The starting design is a 118-residue nanobody modelled against a helix-turn-helix type 11 domain-containing protein from Gammaproteobacteria.

Target: MSEHSKTKTSFYRRLYVAWLISQGANSVPKIIETTGMPRRTAQDTLAAIHELDIDMENTNGTYRVVNWGAVNQSWVDTHIQQIRNVLGYP

Starting nanobody: QWQLVESGGGLVQAGGSLRLSCTASGFTFSTYNSGWYRQTAGNEREWVAFILTDGFTLYADSVKGRFTISRDNAKNTVYLQMNSLKPEDTAVYYCATREVGYGGELSWGQGTPVTVSS

Backbone model:
Amino acid sequence: MSEHSKTKTSFYRRLYVAWLISQGANSVPKIIETTGMPRRTAQDTLAAIHELDIDMENTNGTYRVVNWGAVNQSWVDTHIQQIRNVLGYP
Amino acid sequence: QWQLVESGGGLVQAGGSLRLSCTASGFTFSTYNSGWYRQTAGNEREWVAFILTDGFTLYADSVKGRFTISRDNAKNTVYLQMNSLKPEDTAVYYCATREVGYGGELSWGQGTPVTVSS
């Protein structure tokens, strides 16, 4: 049985991509290179981040996190290994 | 023949420094995403640092400000400079690489052990 629901993995993927952007891996090519995810997955994840009330700006394919909203950025920063493990990223 | 060889590990006192090297043979790093990972017994491998093909670097929170990843394409080598070492940095360190565009699995080195004594 999978240890993680699709709801959790979808939520963690949005957190991870937002974190990558905040660290400067802030374009679709950089997100793909860092994670190995398909381009469509990266694009769909980027399009869905605002559903967490995380505000982002896109300037010619370069993203910036404007506001993390209700998401605790410090928790994301300190739990990135857990997030990567849930997503299956080595 | 393709391979990755790590070197530079050893025993060091807390507060000390080590520089790890990962040298590739049979391919060149210039088209590869590279990284360092570490593993303690009984635990999953933990990501430490990435260097992307354009030279952009990322670090795990636990090593930021202390570790620096770099690449020398002329020597076909990726480095990890580890400063201000702590006992919790004790692990076997692995380099891994993945060619951009293969959508692929990481290729791993054999590992180099690092022990940081208190």

Numbering is sequential along each chain, not by an antibody scheme. The nanobody lays CDR2 across target Q23 to A25, K30, E33 and T34, while CDR1 and CDR3 also reach E33. Its framework contributes too, with W47 against target W19 and R84, and Y37 against target P90. All structures and binding effects here are computed; none is measured.

Each trial modifies the reference, the best design so far, and only improvements are carried forward.

## Trial 1: N33S

Binder N33, in CDR1, rests against target E33 and hydrogen-bonds to its backbone. The N33S substitution boosts predicted affinity and enters the reference. Serine keeps both contacts, so the gain may be indirect: binder E44 now meets target N85, and binder R98 meets target G36.

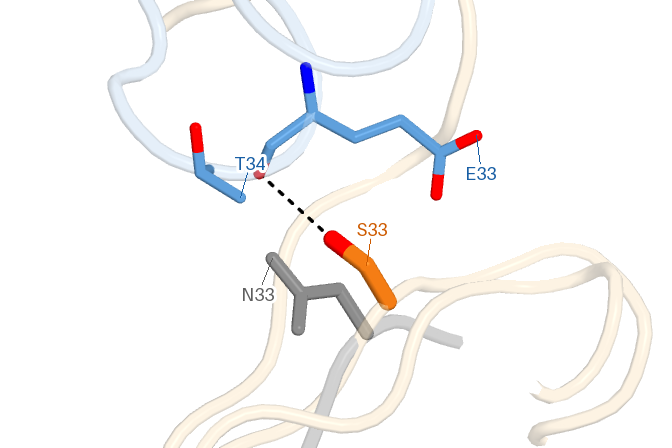
N33S beside target E33 and T34, with the old side chain gray, the new one orange and target residues blue. Only one of the repeated predictions is pictured each time, with dashes for its possible hydrogen bonds; only those that persist from model to model count as bonds in the text.

## Trial 2: L52Q

Binder L52, in CDR2, lies against target K30, E33 and T34. With L52Q, the modelled complex seems more loosely bound. Glutamine hydrogen-bonds to T34 and the K30 backbone, but that probably does not repay stripping water from its amide.

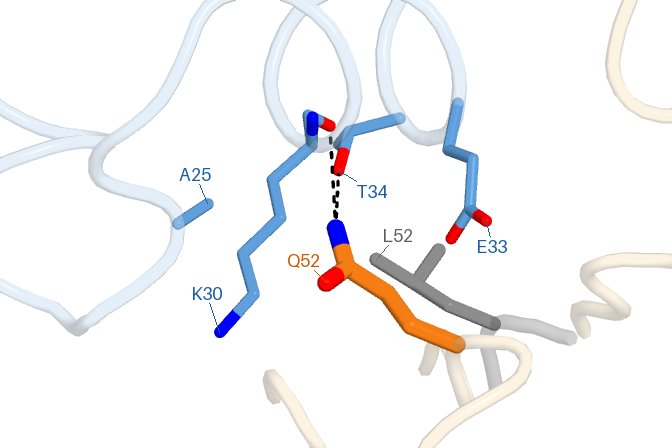
L52Q among target A25, K30, E33 and T34.

## Trial 3: R98L

Binder R98, in CDR3, bonds to the target E33 backbone and touches G36. The predicted affinity with R98L about equals the reference's. Leucine only grazes the target, though a new backbone hydrogen bond between binder G103 and target G36 may compensate.

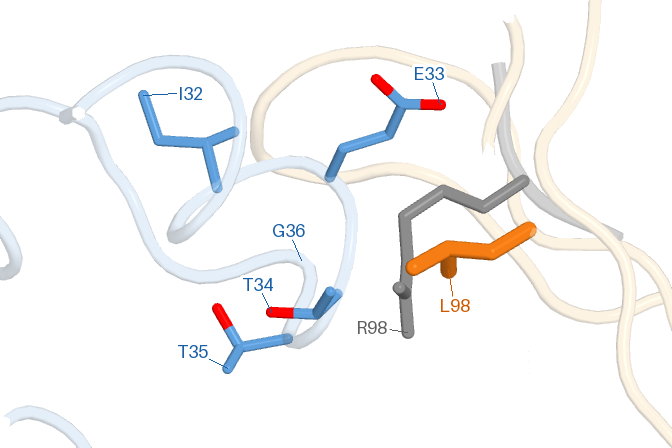
R98L near target I32 to G36.

## Trial 4: F50T+L58Y

In CDR2, F50 touches target T34, and L58 touches target W19 and Q23. The pair compromises predicted affinity. Threonine makes no lasting contact, while tyrosine leaves Q23 to lie against target W19, L20 and T34, hydrogen-bonding to the last. Either change could be responsible.

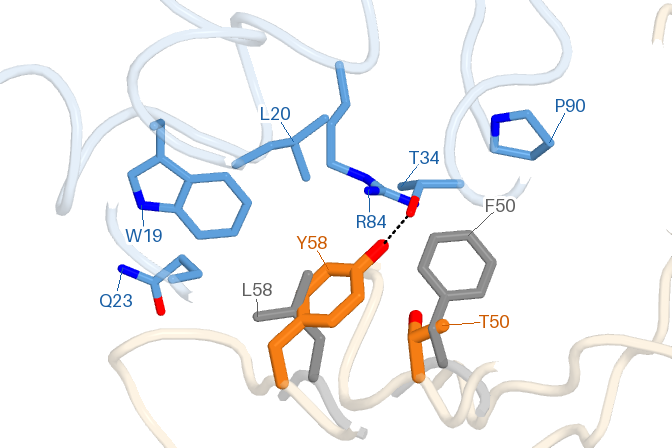
F50T+L58Y with target W19, L20, Q23 and T34.

## Trial 5: L58W

Binder L58, against target W19 and Q23, now changes alone. With L58W, the modelled complex seems far more loosely bound. Tryptophan trades both partners for target L20 and T34, suggesting that it is too bulky for leucine's seat.

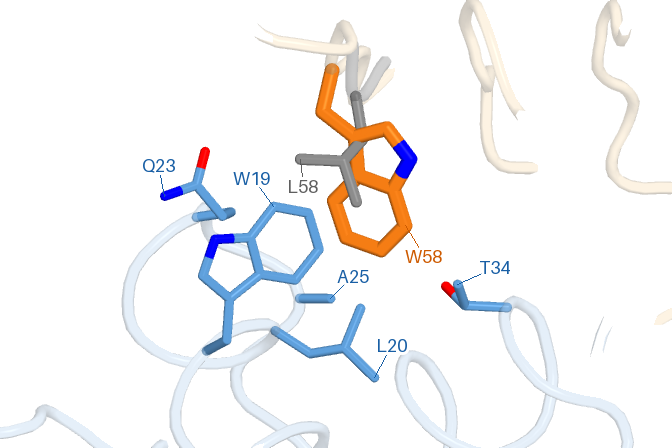
L58W with target W19, L20, Q23 and T34.

## Trial 6: L58Y

Tyrosine replaces the same leucine beside target W19 and Q23, with binder F50 intact. The predicted affinity with L58Y trails the reference's by a wide margin. Like tryptophan, the ring abandons Q23 and reaches target L20 and T34, and a hydrogen bond to T34 does not rescue it. The milder loss in trial 4 suggests that F50T makes room for the ring.

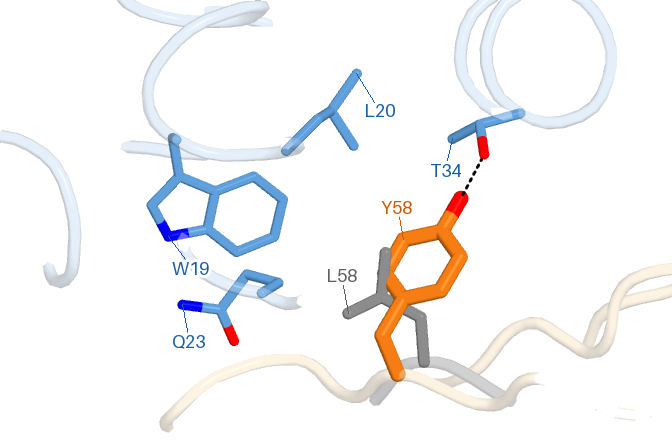
L58Y with target W19, L20, Q23 and T34.

## Trial 7: S33H+G103R

Binder S33 bonds to the target E33 backbone, while binder G103 skims target I32, G36 and M37. The pair leaves predicted affinity about unchanged. Histidine touches E33 without the bond, and binder Y37 loses its bond to target P90. Arginine reaches target P38, perhaps offsetting those losses.

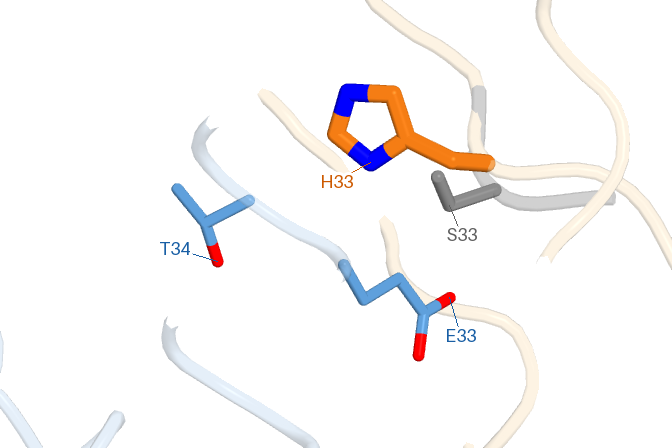
S33H beside target E33 and T34.

## Trial 8: S33N+V100A

Binder S33 and V100 both touch target E33. With S33N+V100A, the modelled complex seems about as tightly bound. Alanine nearly loses touch and binder T53 loses its backbone bond to E33, but new bonds to that glutamate from asparagine and the binder G101 backbone may restore the balance.

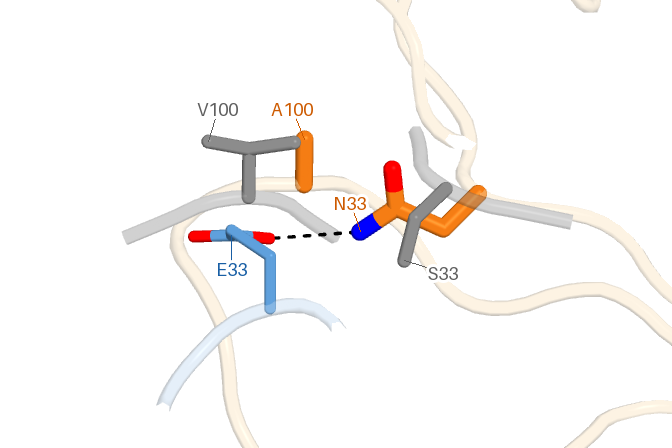
S33N+V100A around target E33.

## Trial 9: F56L

Binder F56, in CDR2, covers the target loop at G24 and A25. The predicted affinity with F56L exceeds the reference's, so it is kept. Leucine covers the same pair, while binder D61 gains target T78 and binder L58 loses target W19. A smaller, flexible side chain may fit this loop better, though the contacts do not establish that.

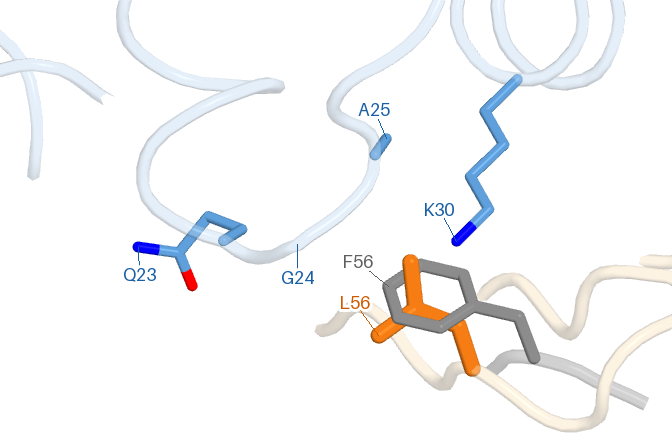
F56L near target Q23, G24, A25 and K30.

## Trial 10: S33N+V100A

Binder S33 and V100, both against target E33, change again, now with L56 present. This time the pair compromises predicted affinity. Both new residues keep the old contacts, leaving the loss unexplained, although the alternative bonds of trial 8 do not appear. A neutral result evidently need not transfer between backgrounds.

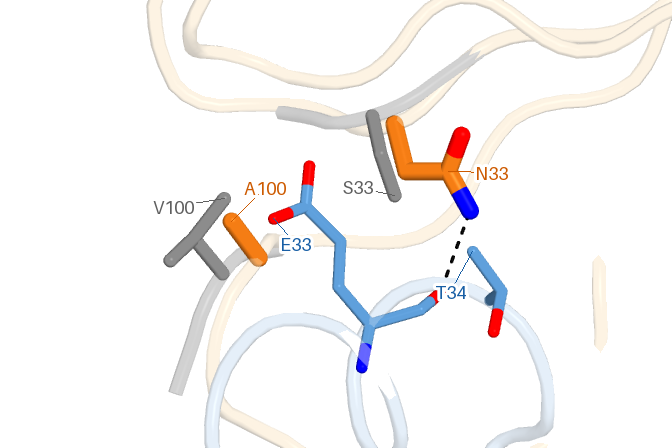
S33N+V100A beside target E33 and T34.

## Trial 11: L52N+L106F

Binder L52 touches target K30 and E33, and L106, in CDR3, touches target P90. With L52N+L106F, the modelled complex seems more loosely bound. Phenylalanine stays on P90, while asparagine loses K30 and bonds to target T34. The resemblance to L52Q points to polarity at 52, though neither substitution is isolated.

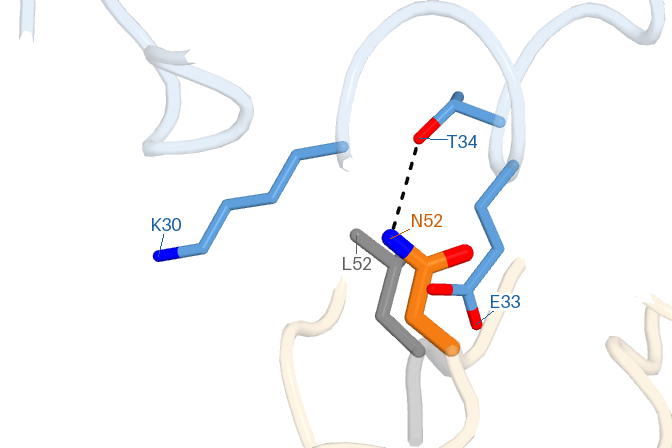
L52N with target K30, E33 and T34.

## Trial 12: T53K+D54Y

In CDR2, T53 bonds to target E33 through both backbone and hydroxyl, and D54 forms a salt bridge with target K30. The predicted affinity with T53K+D54Y falls far below the reference's. Lysine lies against E33 but keeps only the backbone bond, and tyrosine merely brushes E33. Losing neighboring polar interactions together is a plausible cause, as is the added bulk.

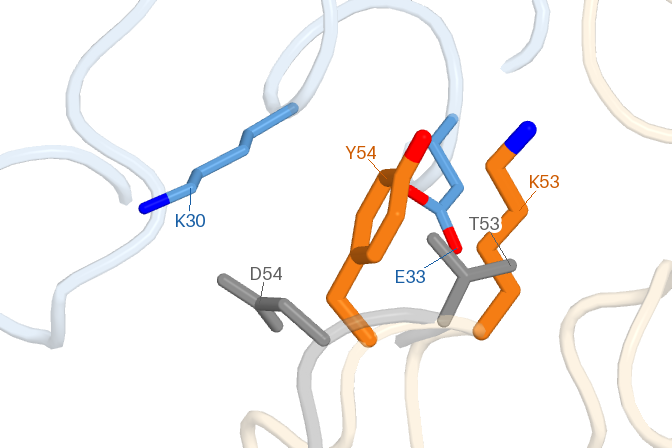
T53K+D54Y facing target K30 and E33.

## Trial 13: S34M+L56F

Binder S34, in CDR1, has no stable target contact, while binder L56 covers target G24 and A25. The pair lowers predicted affinity. Methionine stays off the target, phenylalanine adds target Q23, and binder S33 and G104 lose their bonds to the target backbone. This agrees with trial 9's preference for leucine, but S34M may contribute.

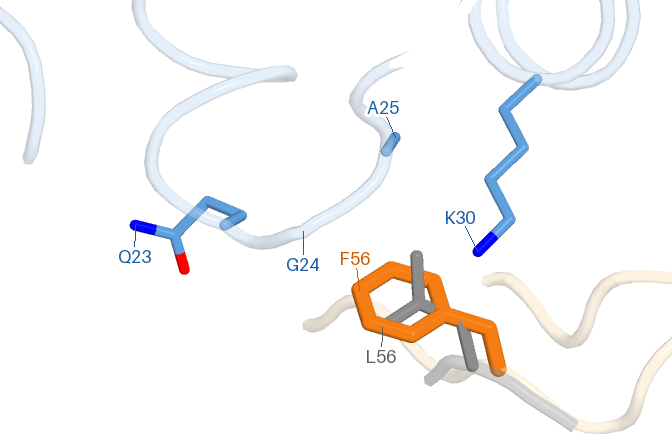
L56F near target Q23, G24, A25 and K30.

## Trial 14: D54S

Binder D54 pairs with target K30. With D54S, the modelled complex seems about as tightly bound. Serine hardly reaches the lysine, so the salt bridge looks dispensable, and its loss alone is unlikely to explain trial 12.

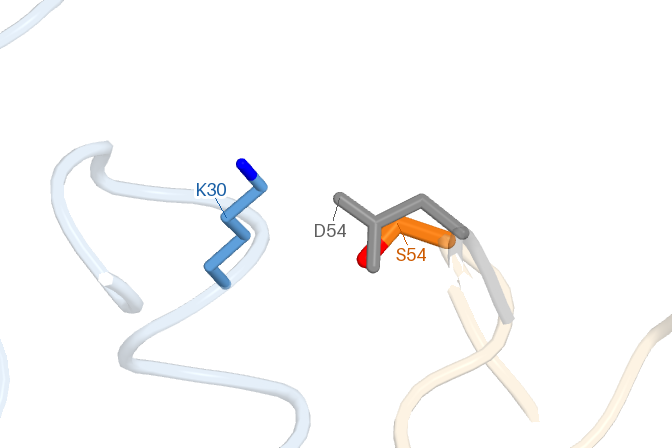
D54S opposite target K30.

## Trial 15: L52F+Y102F

Binder L52 touches target K30 and E33, while Y102, in CDR3, makes no persistent contact. The predicted affinity with L52F+Y102F exceeds the reference's, and both are carried forward. Binder F52 spans target A25, K30, E33 and T34, whereas F102 remains unengaged. Broader nonpolar packing at 52 is a plausible reason, but the two effects cannot be separated.

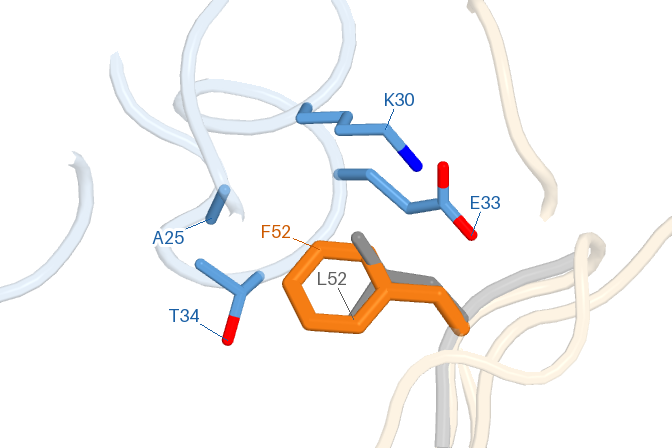
L52F among target A25, K30, E33 and T34.

## Trial 16: S33Y

Binder S33 touches target E33 and bonds to its backbone. The S33Y substitution has little effect on predicted affinity. Tyrosine gives up that bond for one to target T34 and lies against both residues, apparently an even trade.

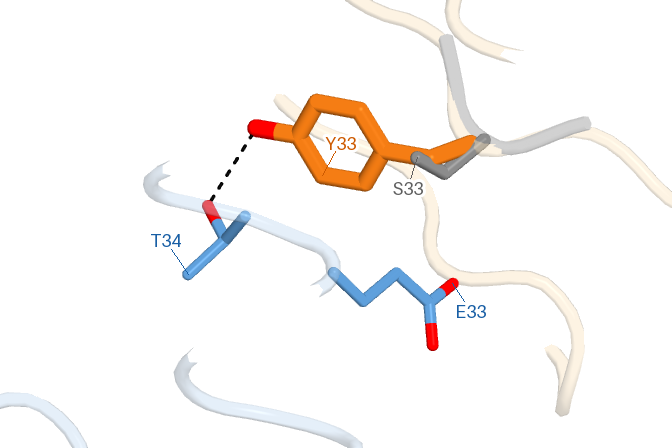
S33Y beside target E33 and T34.

## Trial 17: Y32L

Binder Y32, in CDR1, has no regular partner on the target. With Y32L, the modelled complex seems about as tightly bound. Leucine finds none either, which probably explains the indifference.

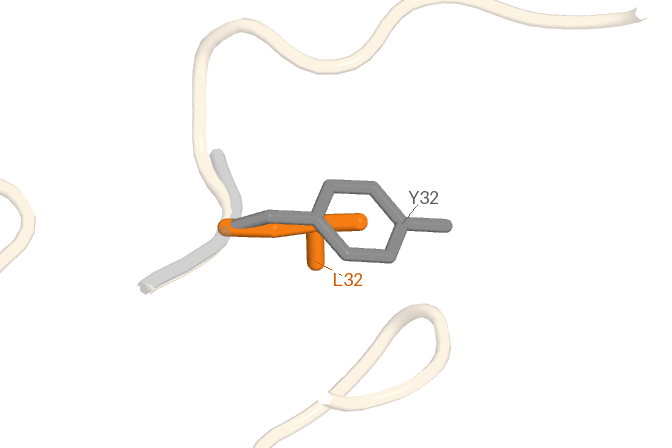
Y32L, with no target residue close enough to draw.

## Trial 18: F52H

Binder F52 lies across target A25, K30, E33 and T34. The predicted affinity with F52H is far below the reference's. The variant cannot be placed reliably on the target, so its contacts are unknown. Alongside glutamine and asparagine, histidine suggests that this site needs a nonpolar side chain, and that a ring alone is insufficient.

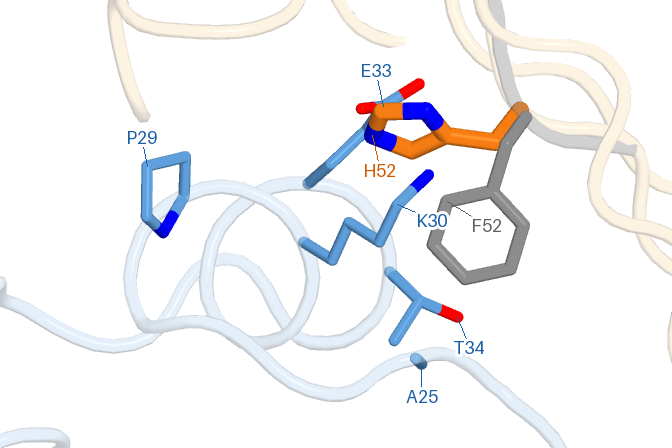
F52H laid onto the earlier design's pose, with target A25, P29, K30, E33 and T34.

## Trial 19: V100P

Binder V100, in CDR3, leans on target E33. The V100P substitution essentially spares predicted affinity. Proline loses that contact, but binder K64 bonds to target Q23 and binder L106 returns to target P90, possibly making up the difference.

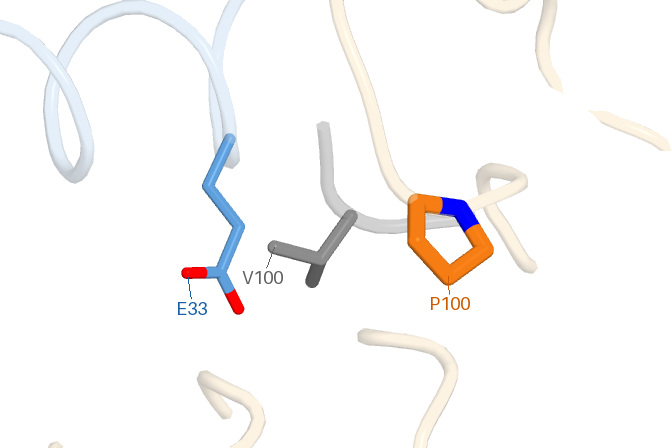
V100P near target E33.

## What the target wants

The best design comes from trial 15 and carries N33S+L52F+F56L+Y102F. Its predicted binding is far better than the starting design's, and its interface is modelled with confidence.

Final nanobody: QWQLVESGGGLVQAGGSLRLSCTASGFTFSTYSSGWYRQTAGNEREWVAFIFTDGLTLYADSVKGRFTISRDNAKNTVYLQMNSLKPEDTAVYYCATREVGFGGELSWGQGTPVTVSS

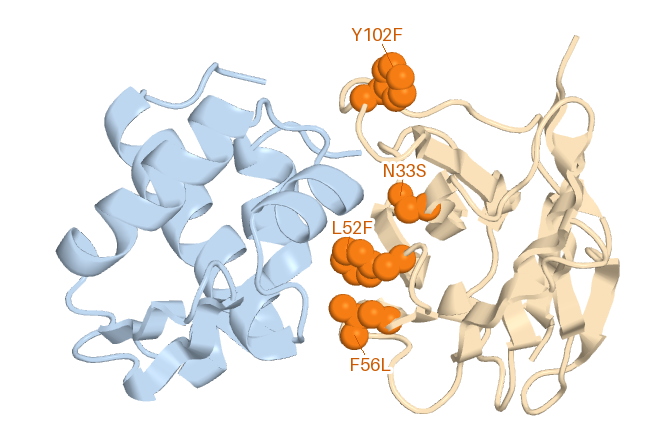
The final complex, with the target pale blue, the binder pale orange and side chains that differ from the start as orange spheres.

The predictions favor a CDR2 with carefully sized hydrophobic residues: phenylalanine at 52 over target A25, K30, E33 and T34, leucine at 56 on target G24 and A25, and leucine at 58 against target Q23. Around target E33, the best design keeps hydrogen bonds from binder S33, T53 and R98, although tyrosine at 33 or leucine at 98 does about as well. Binder W47 sits on target W19, I80 and R84, and binder Y37 and W108 on target P90, but these framework positions are untested.

Binder positions 32, 54 and 100 tolerate the single substitutions tried. The predictions disfavor polar residues at 52, large aromatics at 58, and T53K+D54Y together. At both 52 and 58, a new hydrogen bond to target T34 appears to be a poor exchange for well-fitted nonpolar packing.